Target, a DUF2188 domain-containing protein from Alphaproteobacteria: MATAAIHIVPDDSFDDWIVRGDIGDEFGHYPTREAAERVAEAIAQQRETELVVHLPDGRTTCRSFAKGWLARLFRR

Starting antibody Fv, heavy chain (H:) and light chain (L:), each numbered sequentially: VH: EVKLVESGEGLVKPGGSLKLSCAASGFTFSDYRMSWVRQTPEKRLDWVAYINKGGSSTYYADTVKGRFTISRDNARNTLYLQMSSLKSEDTAMYYCTRGQEARYNYFMDVWGTGTTVTVSS VL: DIVMTQSQKFMSTSVGDRVSVTCKASQNILDYLAWYQQKSGQSPKVVIYSASDRYSGVPDRFTGSGSGTDFTLTISNVQSEDLAEYFCHQSFISPLTFGGGTKLEIK

Everything said here about structure and binding was computed by a structure prediction model; these are reasonable guesses, presumably, and nothing was measured.

## Round 1: H:101, L:31 and L:93

The first round combined H:Glu101→Arg / L:Asp31→Glu / L:Ile93→Phe. In the parent sequence, H:Glu101, in the third heavy-chain loop, packed against the target's Pro31. L:Asp31, in the first light-chain loop, formed a salt bridge with the target's Arg38, and L:Ile93, in the third, sat against its Phe27 and Ile43.

Predicted binding was far weaker, and the parent sequence stayed. The model could not place the variant reliably, so there were no new contacts to read. Phe is bulkier than Ile and may have crowded its site, but three substitutions came together and the blame could not be divided.

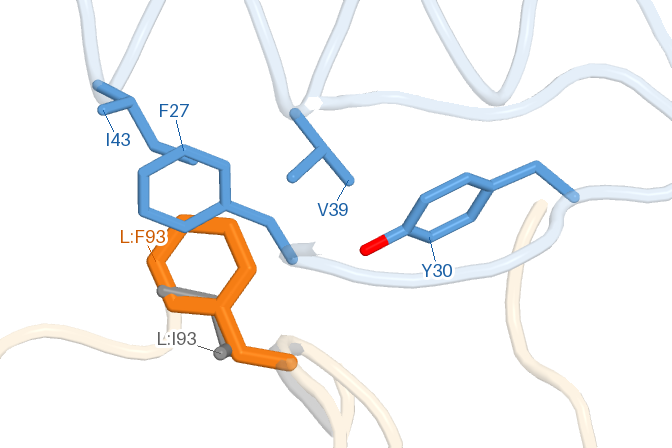
Close-up of L:Ile93→Phe laid onto the earlier design's pose, with the old side chain gray, the new one orange and the target's Phe27, Tyr30, Val39 and Ile43 blue. Throughout, dashed lines are the polar contacts of just the one model drawn; the text goes by what most predictions agree on, which may be fewer bonds.

## Round 2: H:33, L:91 and L:92

Next came H:Arg33→Lys / L:Ser91→Ala / L:Phe92→Ile. H:Arg33, in the first heavy-chain loop, had a salt bridge with the target's Asp16, a hydrogen bond to the backbone of Asp15 and packing on Pro31. L:Ser91 only grazed Tyr30. L:Phe92 packed on Val39, Ala42 and Ile43, while its backbone bonded to Tyr30.

The result was far weaker predicted binding, so the parent sequence was kept. No dependable pose emerged. Lys preserved the positive charge at 33, whereas Ile gave up an aromatic ring at 92; losing that greasy surface was one possible cause, though the round did not isolate it.

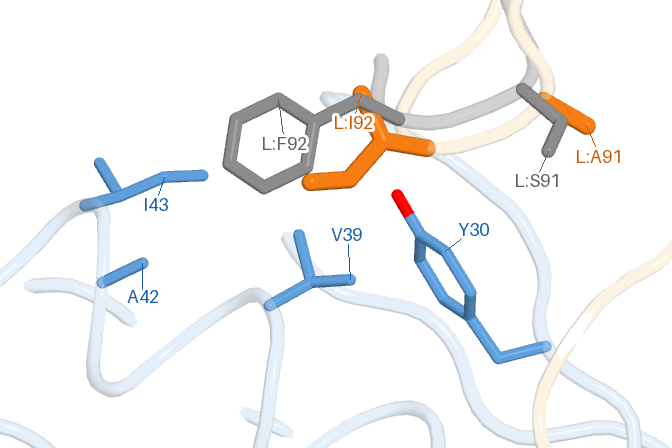
Close-up of L:Phe92→Ile and L:Ser91→Ala laid onto the earlier design's pose, with the target's Tyr30, Val39, Ala42 and Ile43.

## Round 3: L:30

This round made a single substitution, L:Leu30→Gln, in the first light-chain loop. The old Leu packed against the target's Arg38, a helix residue.

Predicted binding turned out far weaker, and the parent sequence was retained. The model lost confidence in the whole arrangement, so Gln's own contacts stayed unknown. Gln is polar where Leu is greasy, which may have suited the site less well, yet one lost packing contact hardly accounted for so large a drop.

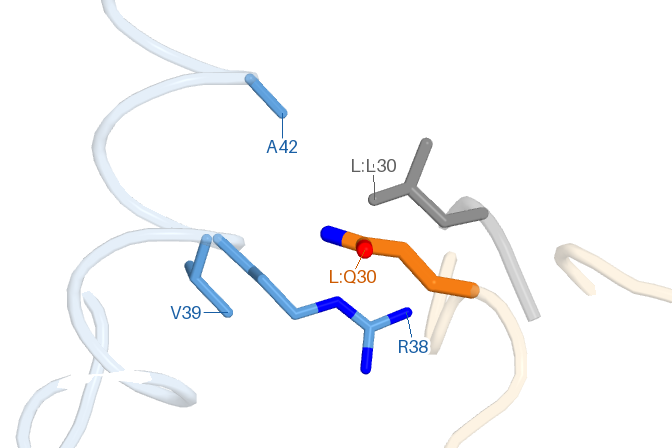
Close-up of L:Leu30→Gln, with the target's Arg38, Val39 and Ala42.

## Round 4: H:53, H:104 and L:31

The set here was H:Lys53→Leu / H:Tyr104→Asp / L:Asp31→Glu. H:Lys53, in the second heavy-chain loop, packed on the target's Asp15 and bonded to it through its own backbone. H:Tyr104, in the third loop, lay over Glu34, Ala35 and Arg38. L:Asp31 again supplied the salt bridge to Arg38.

Far weaker predicted binding followed, leaving the parent sequence in place. Once more no pose could be trusted. Leu53 removed a positive charge beside the acidic Asp15, a plausible cost, but the other two substitutions could have contributed just as much.

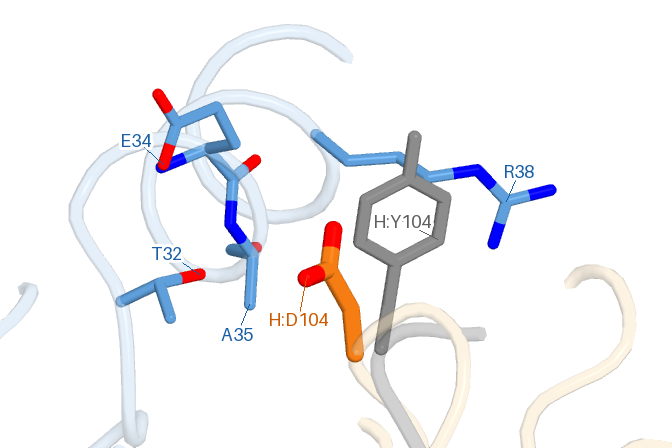
Close-up of H:Tyr104→Asp laid onto the earlier design's pose, with the target's Thr32, Glu34, Ala35 and Arg38.

## Round 5: H:59, L:30 and L:94

Now the substitutions were H:Tyr59→Phe / L:Leu30→Ile / L:Ser94→Leu. H:Tyr59, in the second heavy-chain loop, packed on the target's Glu26 and His29. L:Leu30 rested on Arg38, and L:Ser94 paired backbone to backbone with Phe27, on a target strand.

Predicted binding was far weaker, and the parent sequence carried on. This time the pose was readable. Phe59 kept Glu26 but lost His29; Ile30 still packed on Arg38; Leu94 held the backbone pairing and added packing on Phe27 and Gly28. Elsewhere, L:Ile93 let go of Ile43. Those modest changes did not explain the size of the loss.

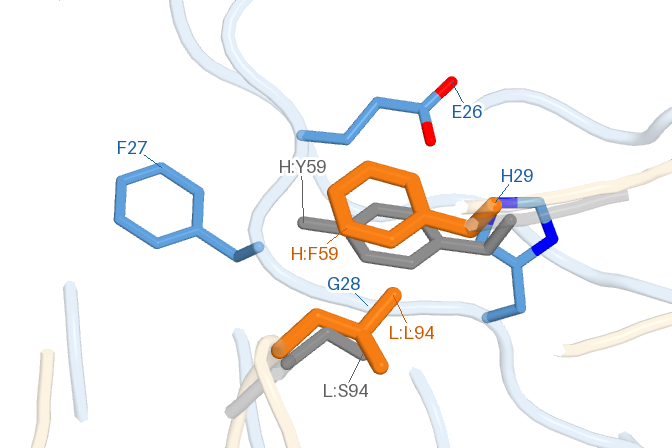
Close-up of L:Ser94→Leu and H:Tyr59→Phe, with the target's Glu26, Phe27, Gly28 and His29.

## Round 6: L:30, L:32 and L:93

Three light-chain substitutions were tried together: L:Leu30→Arg / L:Tyr32→Leu / L:Ile93→Val. L:Leu30 and L:Tyr32 both packed on the target's Arg38; the Tyr also hydrogen-bonded to it and touched Val39. L:Ile93 covered Phe27 and Ile43.

The model predicted far weaker binding, and the parent sequence did not change. It offered no credible position for the new side chains. Arg30 brought a positive charge towards the target's own Arg38, so repulsion was a reasonable suspicion, although the round could not separate it from the other two changes.

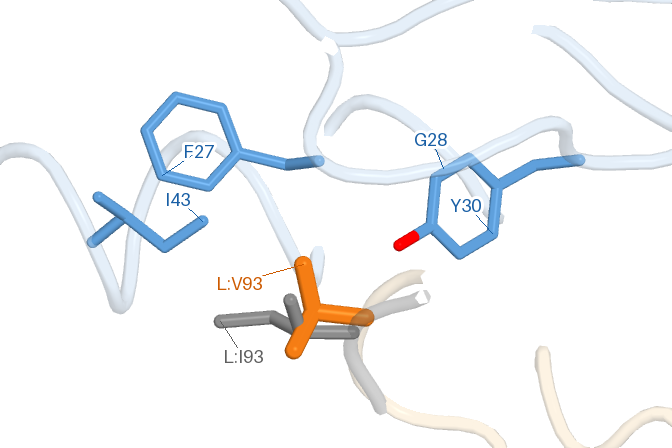
Close-up of L:Ile93→Val laid onto the earlier design's pose, with the target's Phe27, Gly28, Tyr30 and Ile43.

## Round 7: H:53, H:57 and L:93

The round joined H:Lys53→His / H:Ser57→Arg / L:Ile93→Tyr. H:Lys53 touched the target's Asp15 as before. H:Ser57, also in the second heavy-chain loop, hydrogen-bonded to Asp16 and His29, and L:Ile93 packed on Phe27 and Ile43.

Binding was predicted to be far weaker, and the parent sequence remained. The complex could not be modelled with confidence. An Arg near Asp16 might have looked attractive on charge alone, but it is much larger than Ser, and crowding may have outweighed the attraction. The combination left that unproven.

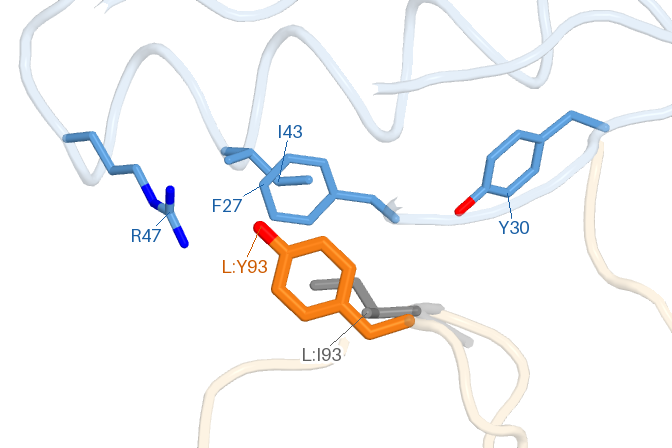
Close-up of L:Ile93→Tyr laid onto the earlier design's pose, with the target's Phe27, Tyr30, Ile43 and Arg47.

## Round 8: L:93

L:Ile93→Phe returned, this time alone. The old Ile still packed on the target's Phe27 and Ile43.

Predicted binding was weaker, so the parent sequence held. Phe93 kept both contacts and even reached Val39. More greasy contact had not meant a better prediction; the extra bulk may have carried a cost that the contacts did not show.

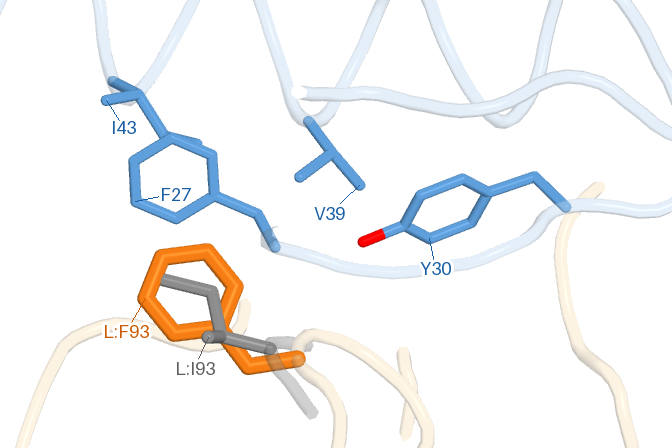
Close-up of L:Ile93→Phe, with the target's Phe27, Tyr30, Val39 and Ile43.

## Round 9: H:57

H:Ser57→Leu was also tested by itself. The Ser hydrogen-bonded to the target's Asp16 and His29.

The substitution gave weaker predicted binding, and the parent sequence was kept. Leu57 packed on Asp11, Asp16, Ile18 and His29, a wider spread of contacts than before. However, a Leu side chain cannot hydrogen-bond, and losing that polar link to an acidic neighborhood probably mattered more than the added packing.

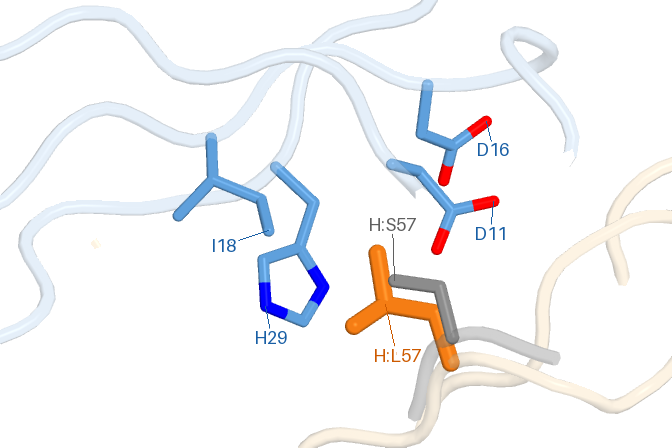
Close-up of H:Ser57→Leu, with the target's Asp11, Asp16, Ile18 and His29.

## Round 10: H:33, H:50 and L:93

Here the group was H:Arg33→Trp / H:Tyr50→Phe / L:Ile93→Lys. H:Arg33 bridged to the target's Asp16, bonded to the Asp15 backbone and packed on Pro31. H:Tyr50, in the second heavy-chain loop, bonded to Asp16 and packed on it. L:Ile93 kept to Phe27 and Ile43.

Predicted binding fell to far weaker, and the parent sequence survived unchanged. No firm pose was available. Phe50 lacked the hydroxyl that Tyr could use for hydrogen bonding near Asp16, which may have hurt, but the round tested all three changes at once.

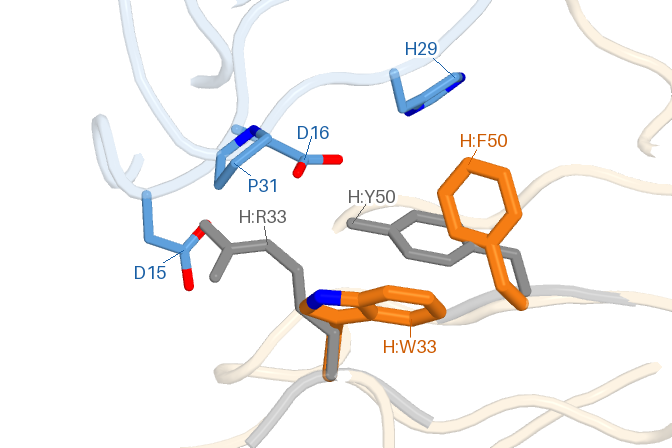
Close-up of H:Arg33→Trp and H:Tyr50→Phe laid onto the earlier design's pose, with the target's Asp15, Asp16, His29 and Pro31.

## Round 11: H:33, H:59 and H:104

The heavy chain then received H:Arg33→Pro / H:Tyr59→Phe / H:Tyr104→Phe. The Arg had its charged and polar contacts with the target's Asp16 and Asp15, plus Pro31. Tyr59 lay against Glu26 and His29, and Tyr104 against Glu34, Ala35 and Arg38.

The outcome was weaker predicted binding, with no change to the parent sequence. Both Phe residues kept their predecessors' packing, while Pro33 made no lasting contact. H:Ser56 gained a bond to Ser13, and H:Glu101 gained bonding and packing at Thr32. Pro33 offered no polar side chain to Asp16, a likely cost, though the Phe changes were not cleared.

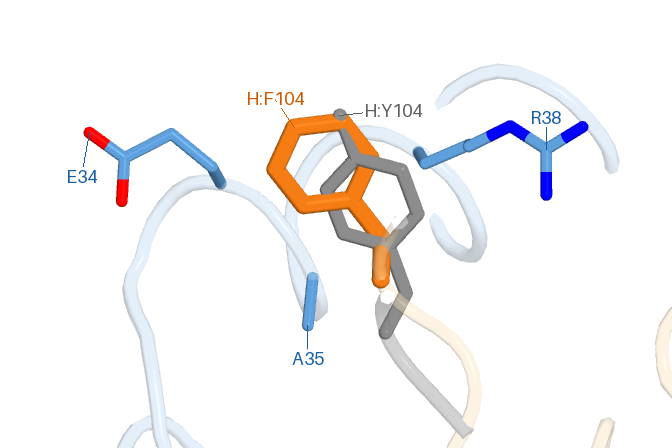
Close-up of H:Tyr104→Phe, with the target's Glu34, Ala35 and Arg38.

## Round 12: H:33, H:53 and L:93

This combination was H:Arg33→Tyr / H:Lys53→Arg / L:Ile93→Thr. The old Arg33 engaged the target's Asp15, Asp16 and Pro31; Lys53 packed on Asp15 and bonded to it by backbone; Ile93 packed on Phe27 and Ile43.

Predicted binding was stronger, and all three substitutions entered the parent sequence. Tyr33 bonded to Asp16 and packed on Pro31, Arg53's side chain bonded to the Asp15 backbone, and Thr93 kept only Phe27. H:Tyr50 gained the His29 backbone and H:Ser56 gained Ser13, while L:Leu30 lost Arg38. Tyr33 probably suited the site by pairing an aromatic ring with a polar group, but credit had to be shared.

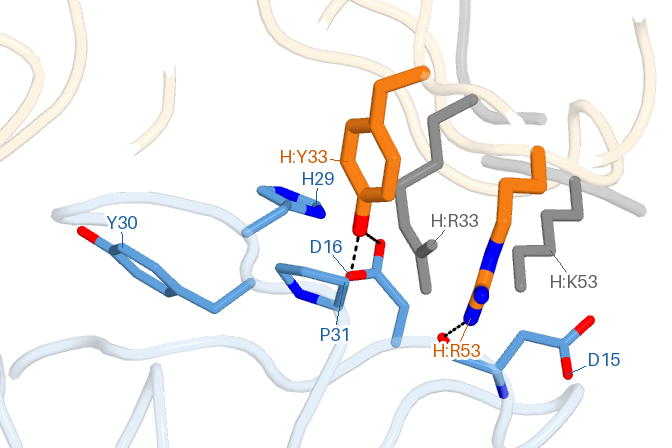
Close-up of H:Arg33→Tyr and H:Lys53→Arg, with the target's Asp15, Asp16, His29, Tyr30 and Pro31.

## Round 13: H:106, L:32 and L:94

From the new parent sequence came H:Tyr106→Leu / L:Tyr32→Phe / L:Ser94→Tyr. H:Tyr106, in the third heavy-chain loop, had no stable target contact. L:Tyr32 bonded to the target's Arg38 and packed on it and Val39. L:Ser94 paired with the Phe27 backbone.

Again predicted binding was stronger, and the three changes were carried forward. Leu106 reached Pro31, Phe32 kept the packing without the hydrogen bond, and Tyr94 kept its pairing while covering Phe27, Gly28 and His29. Around Asp15 and Asp16, some heavy-chain contacts were gained and others lost. Tyr94's larger aromatic surface was a likely contributor, not an isolated one.

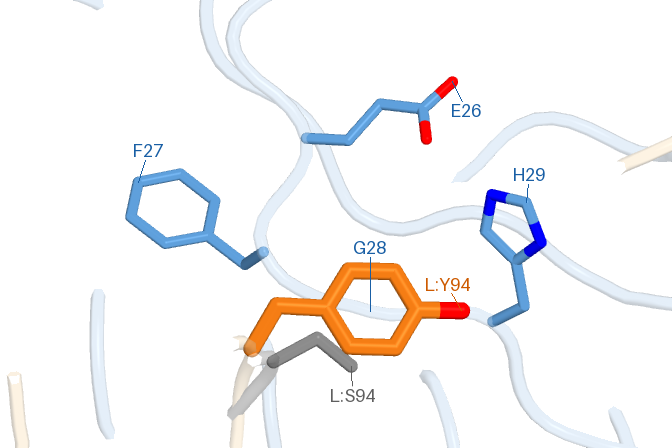
Close-up of L:Ser94→Tyr, with the target's Glu26, Phe27, Gly28 and His29.

## Round 14: H:103, H:105 and L:32

The next set was H:Arg103→Ser / H:Asn105→Gln / L:Phe32→Leu. H:Arg103 brushed the target's Thr32, Glu34 and Ala35, H:Asn105 had no settled contact, and L:Phe32 packed on Arg38 and Val39.

Predicted binding was essentially unchanged, and the parent sequence was left alone. Ser103 and Gln105 found no stable partner, and Leu32 made only light contact with Arg38 and Val39. Either these contacts contributed little, or small effects cancelled; the round could not say which.

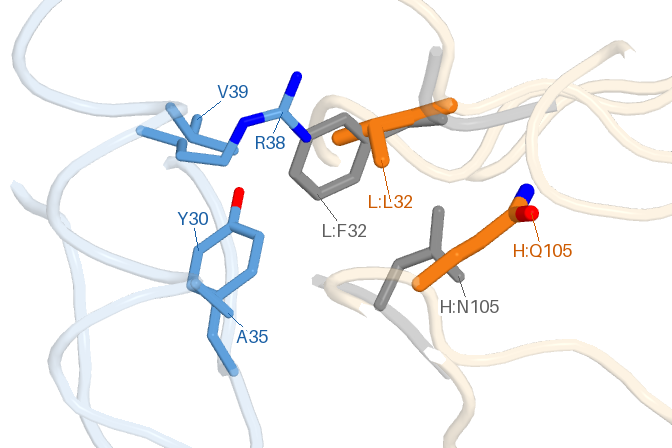
Close-up of L:Phe32→Leu and H:Asn105→Gln, with the target's Tyr30, Ala35, Arg38 and Val39.

## Round 15: H:33

H:Tyr33→Asp stood alone. In the current parent sequence, Tyr33 bonded to the target's Asp15 backbone and packed on Asp16 and Pro31.

Predicted binding was far weaker, and Tyr33 stayed. The new Asp sat close to the target's Asp16, two negative charges side by side, and repulsion was the natural inference. Nearby, H:Asn52 lost its bond and packing on Asp15, and H:Arg53 lost its backbone bond there.

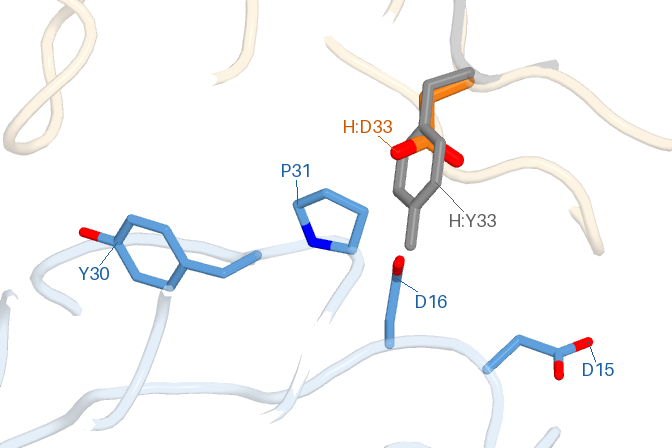
Close-up of H:Tyr33→Asp, with the target's Asp15, Asp16, Tyr30 and Pro31.

## Round 16: H:52

H:Asn52→Ser was another lone substitution, in the second heavy-chain loop. The Asn hydrogen-bonded to the target's Asp15 and packed on Asp15 and Asp16.

It gave stronger predicted binding, and Ser52 joined the parent sequence. Ser kept every one of those contacts. H:Ser56 also gained Asp15, H:Ser57 gained Asp16 and H:Leu106 gained Tyr30, although H:Arg53 lost several interactions with Asp15. A smaller polar side chain may have let its neighbors settle better.

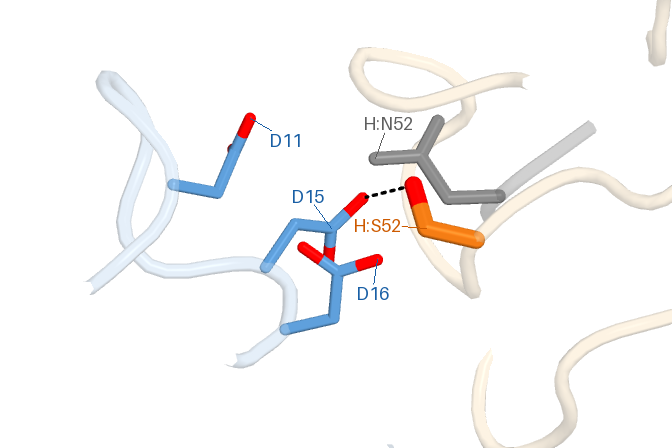
Close-up of H:Asn52→Ser, with the target's Asp11, Asp15 and Asp16.

## Round 17: H:52, H:53 and L:94

This round brought H:Ser52→His / H:Arg53→Tyr / L:Tyr94→Ser. Ser52 bonded to the target's Asp15 and packed on Asp15 and Asp16; Arg53 bonded to the Asp15 backbone; Tyr94 paired with Phe27, packed on Phe27, Gly28 and His29, and bonded to the His29 backbone.

Predicted binding was far weaker, and the parent sequence was kept. His52 retained only packing on Asp15, Tyr53 merely skimmed Pro31, and Ser94 kept just the backbone pairing. H:Gly54 also lost its bond to Asp15. A few new bonds from H:Tyr50, H:Ser57 and H:Tyr59 did not compensate. Tyr53 gave up a positive charge near acidic residues, one probable cost among several.

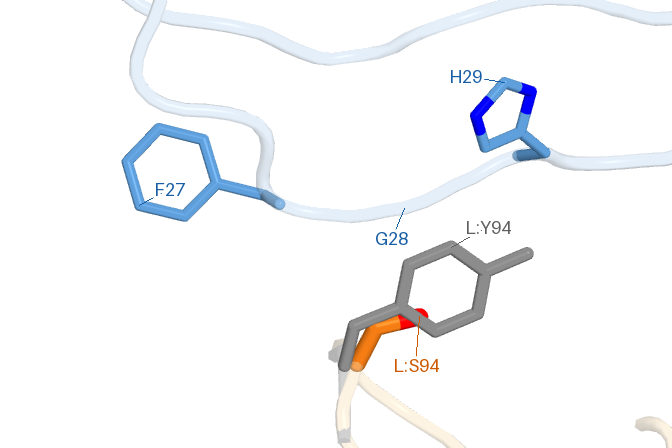
Close-up of L:Tyr94→Ser, with the target's Phe27, Gly28 and His29.

## Where the rounds ended

The best design was the parent sequence set in round 16. It differed from the start by H:Arg33→Tyr, H:Asn52→Ser, H:Lys53→Arg, H:Tyr106→Leu, L:Tyr32→Phe, L:Ile93→Thr and L:Ser94→Tyr, and its predicted binding was far stronger than the starting design's.

Final design: VH: EVKLVESGEGLVKPGGSLKLSCAASGFTFSDYYMSWVRQTPEKRLDWVAYISRGGSSTYYADTVKGRFTISRDNARNTLYLQMSSLKSEDTAMYYCTRGQEARYNLFMDVWGTGTTVTVSS VL: DIVMTQSQKFMSTSVGDRVSVTCKASQNILDFLAWYQQKSGQSPKVVIYSASDRYSGVPDRFTGSGSGTDFTLTISNVQSEDLAEYFCHQSFTYPLTFGGGTKLEIK

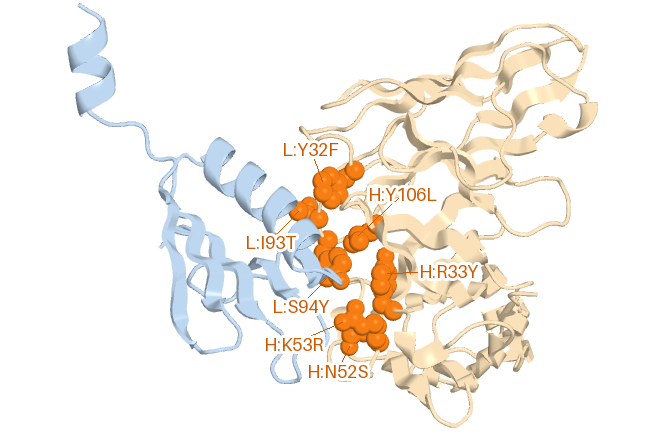
The whole final complex, with the target pale blue, the binder pale orange and the side chains that differ from the start shown as orange spheres.

## What this target wanted from a binder

The predictions favored a heavy chain that met the target's acidic loop, Asp11 to Asp16, with small polar side chains. Ser52 was supported by a single-substitution test, and so was Ser57, where Leu did worse. At H:53 a positive charge looked preferable: Arg appeared in a stronger combination, while Leu, His and Tyr appeared only in far weaker ones. At H:33, Tyr was favored as part of a combination, and Asp was clearly disfavored on its own.

On the light chain, the greasy and aromatic side chains at 30, 92 and 94 faced the target's strand and helix. Leu30 was sensitive, since Gln alone was far worse. Phe92 and Tyr94 looked worth keeping, but their replacements were tested only in company. L:93 favored modest size: Phe alone was weaker, and Thr arrived with a stronger set. L:Asp31 kept its salt bridge to Arg38, and both rounds replacing it with Glu went badly, again alongside other changes.

The main things to avoid were negative charge near Asp16, greasy replacements for the polar contacts at H:57, and extra bulk at L:93. More contacts did not guarantee a better prediction, as rounds 8 and 9 both showed.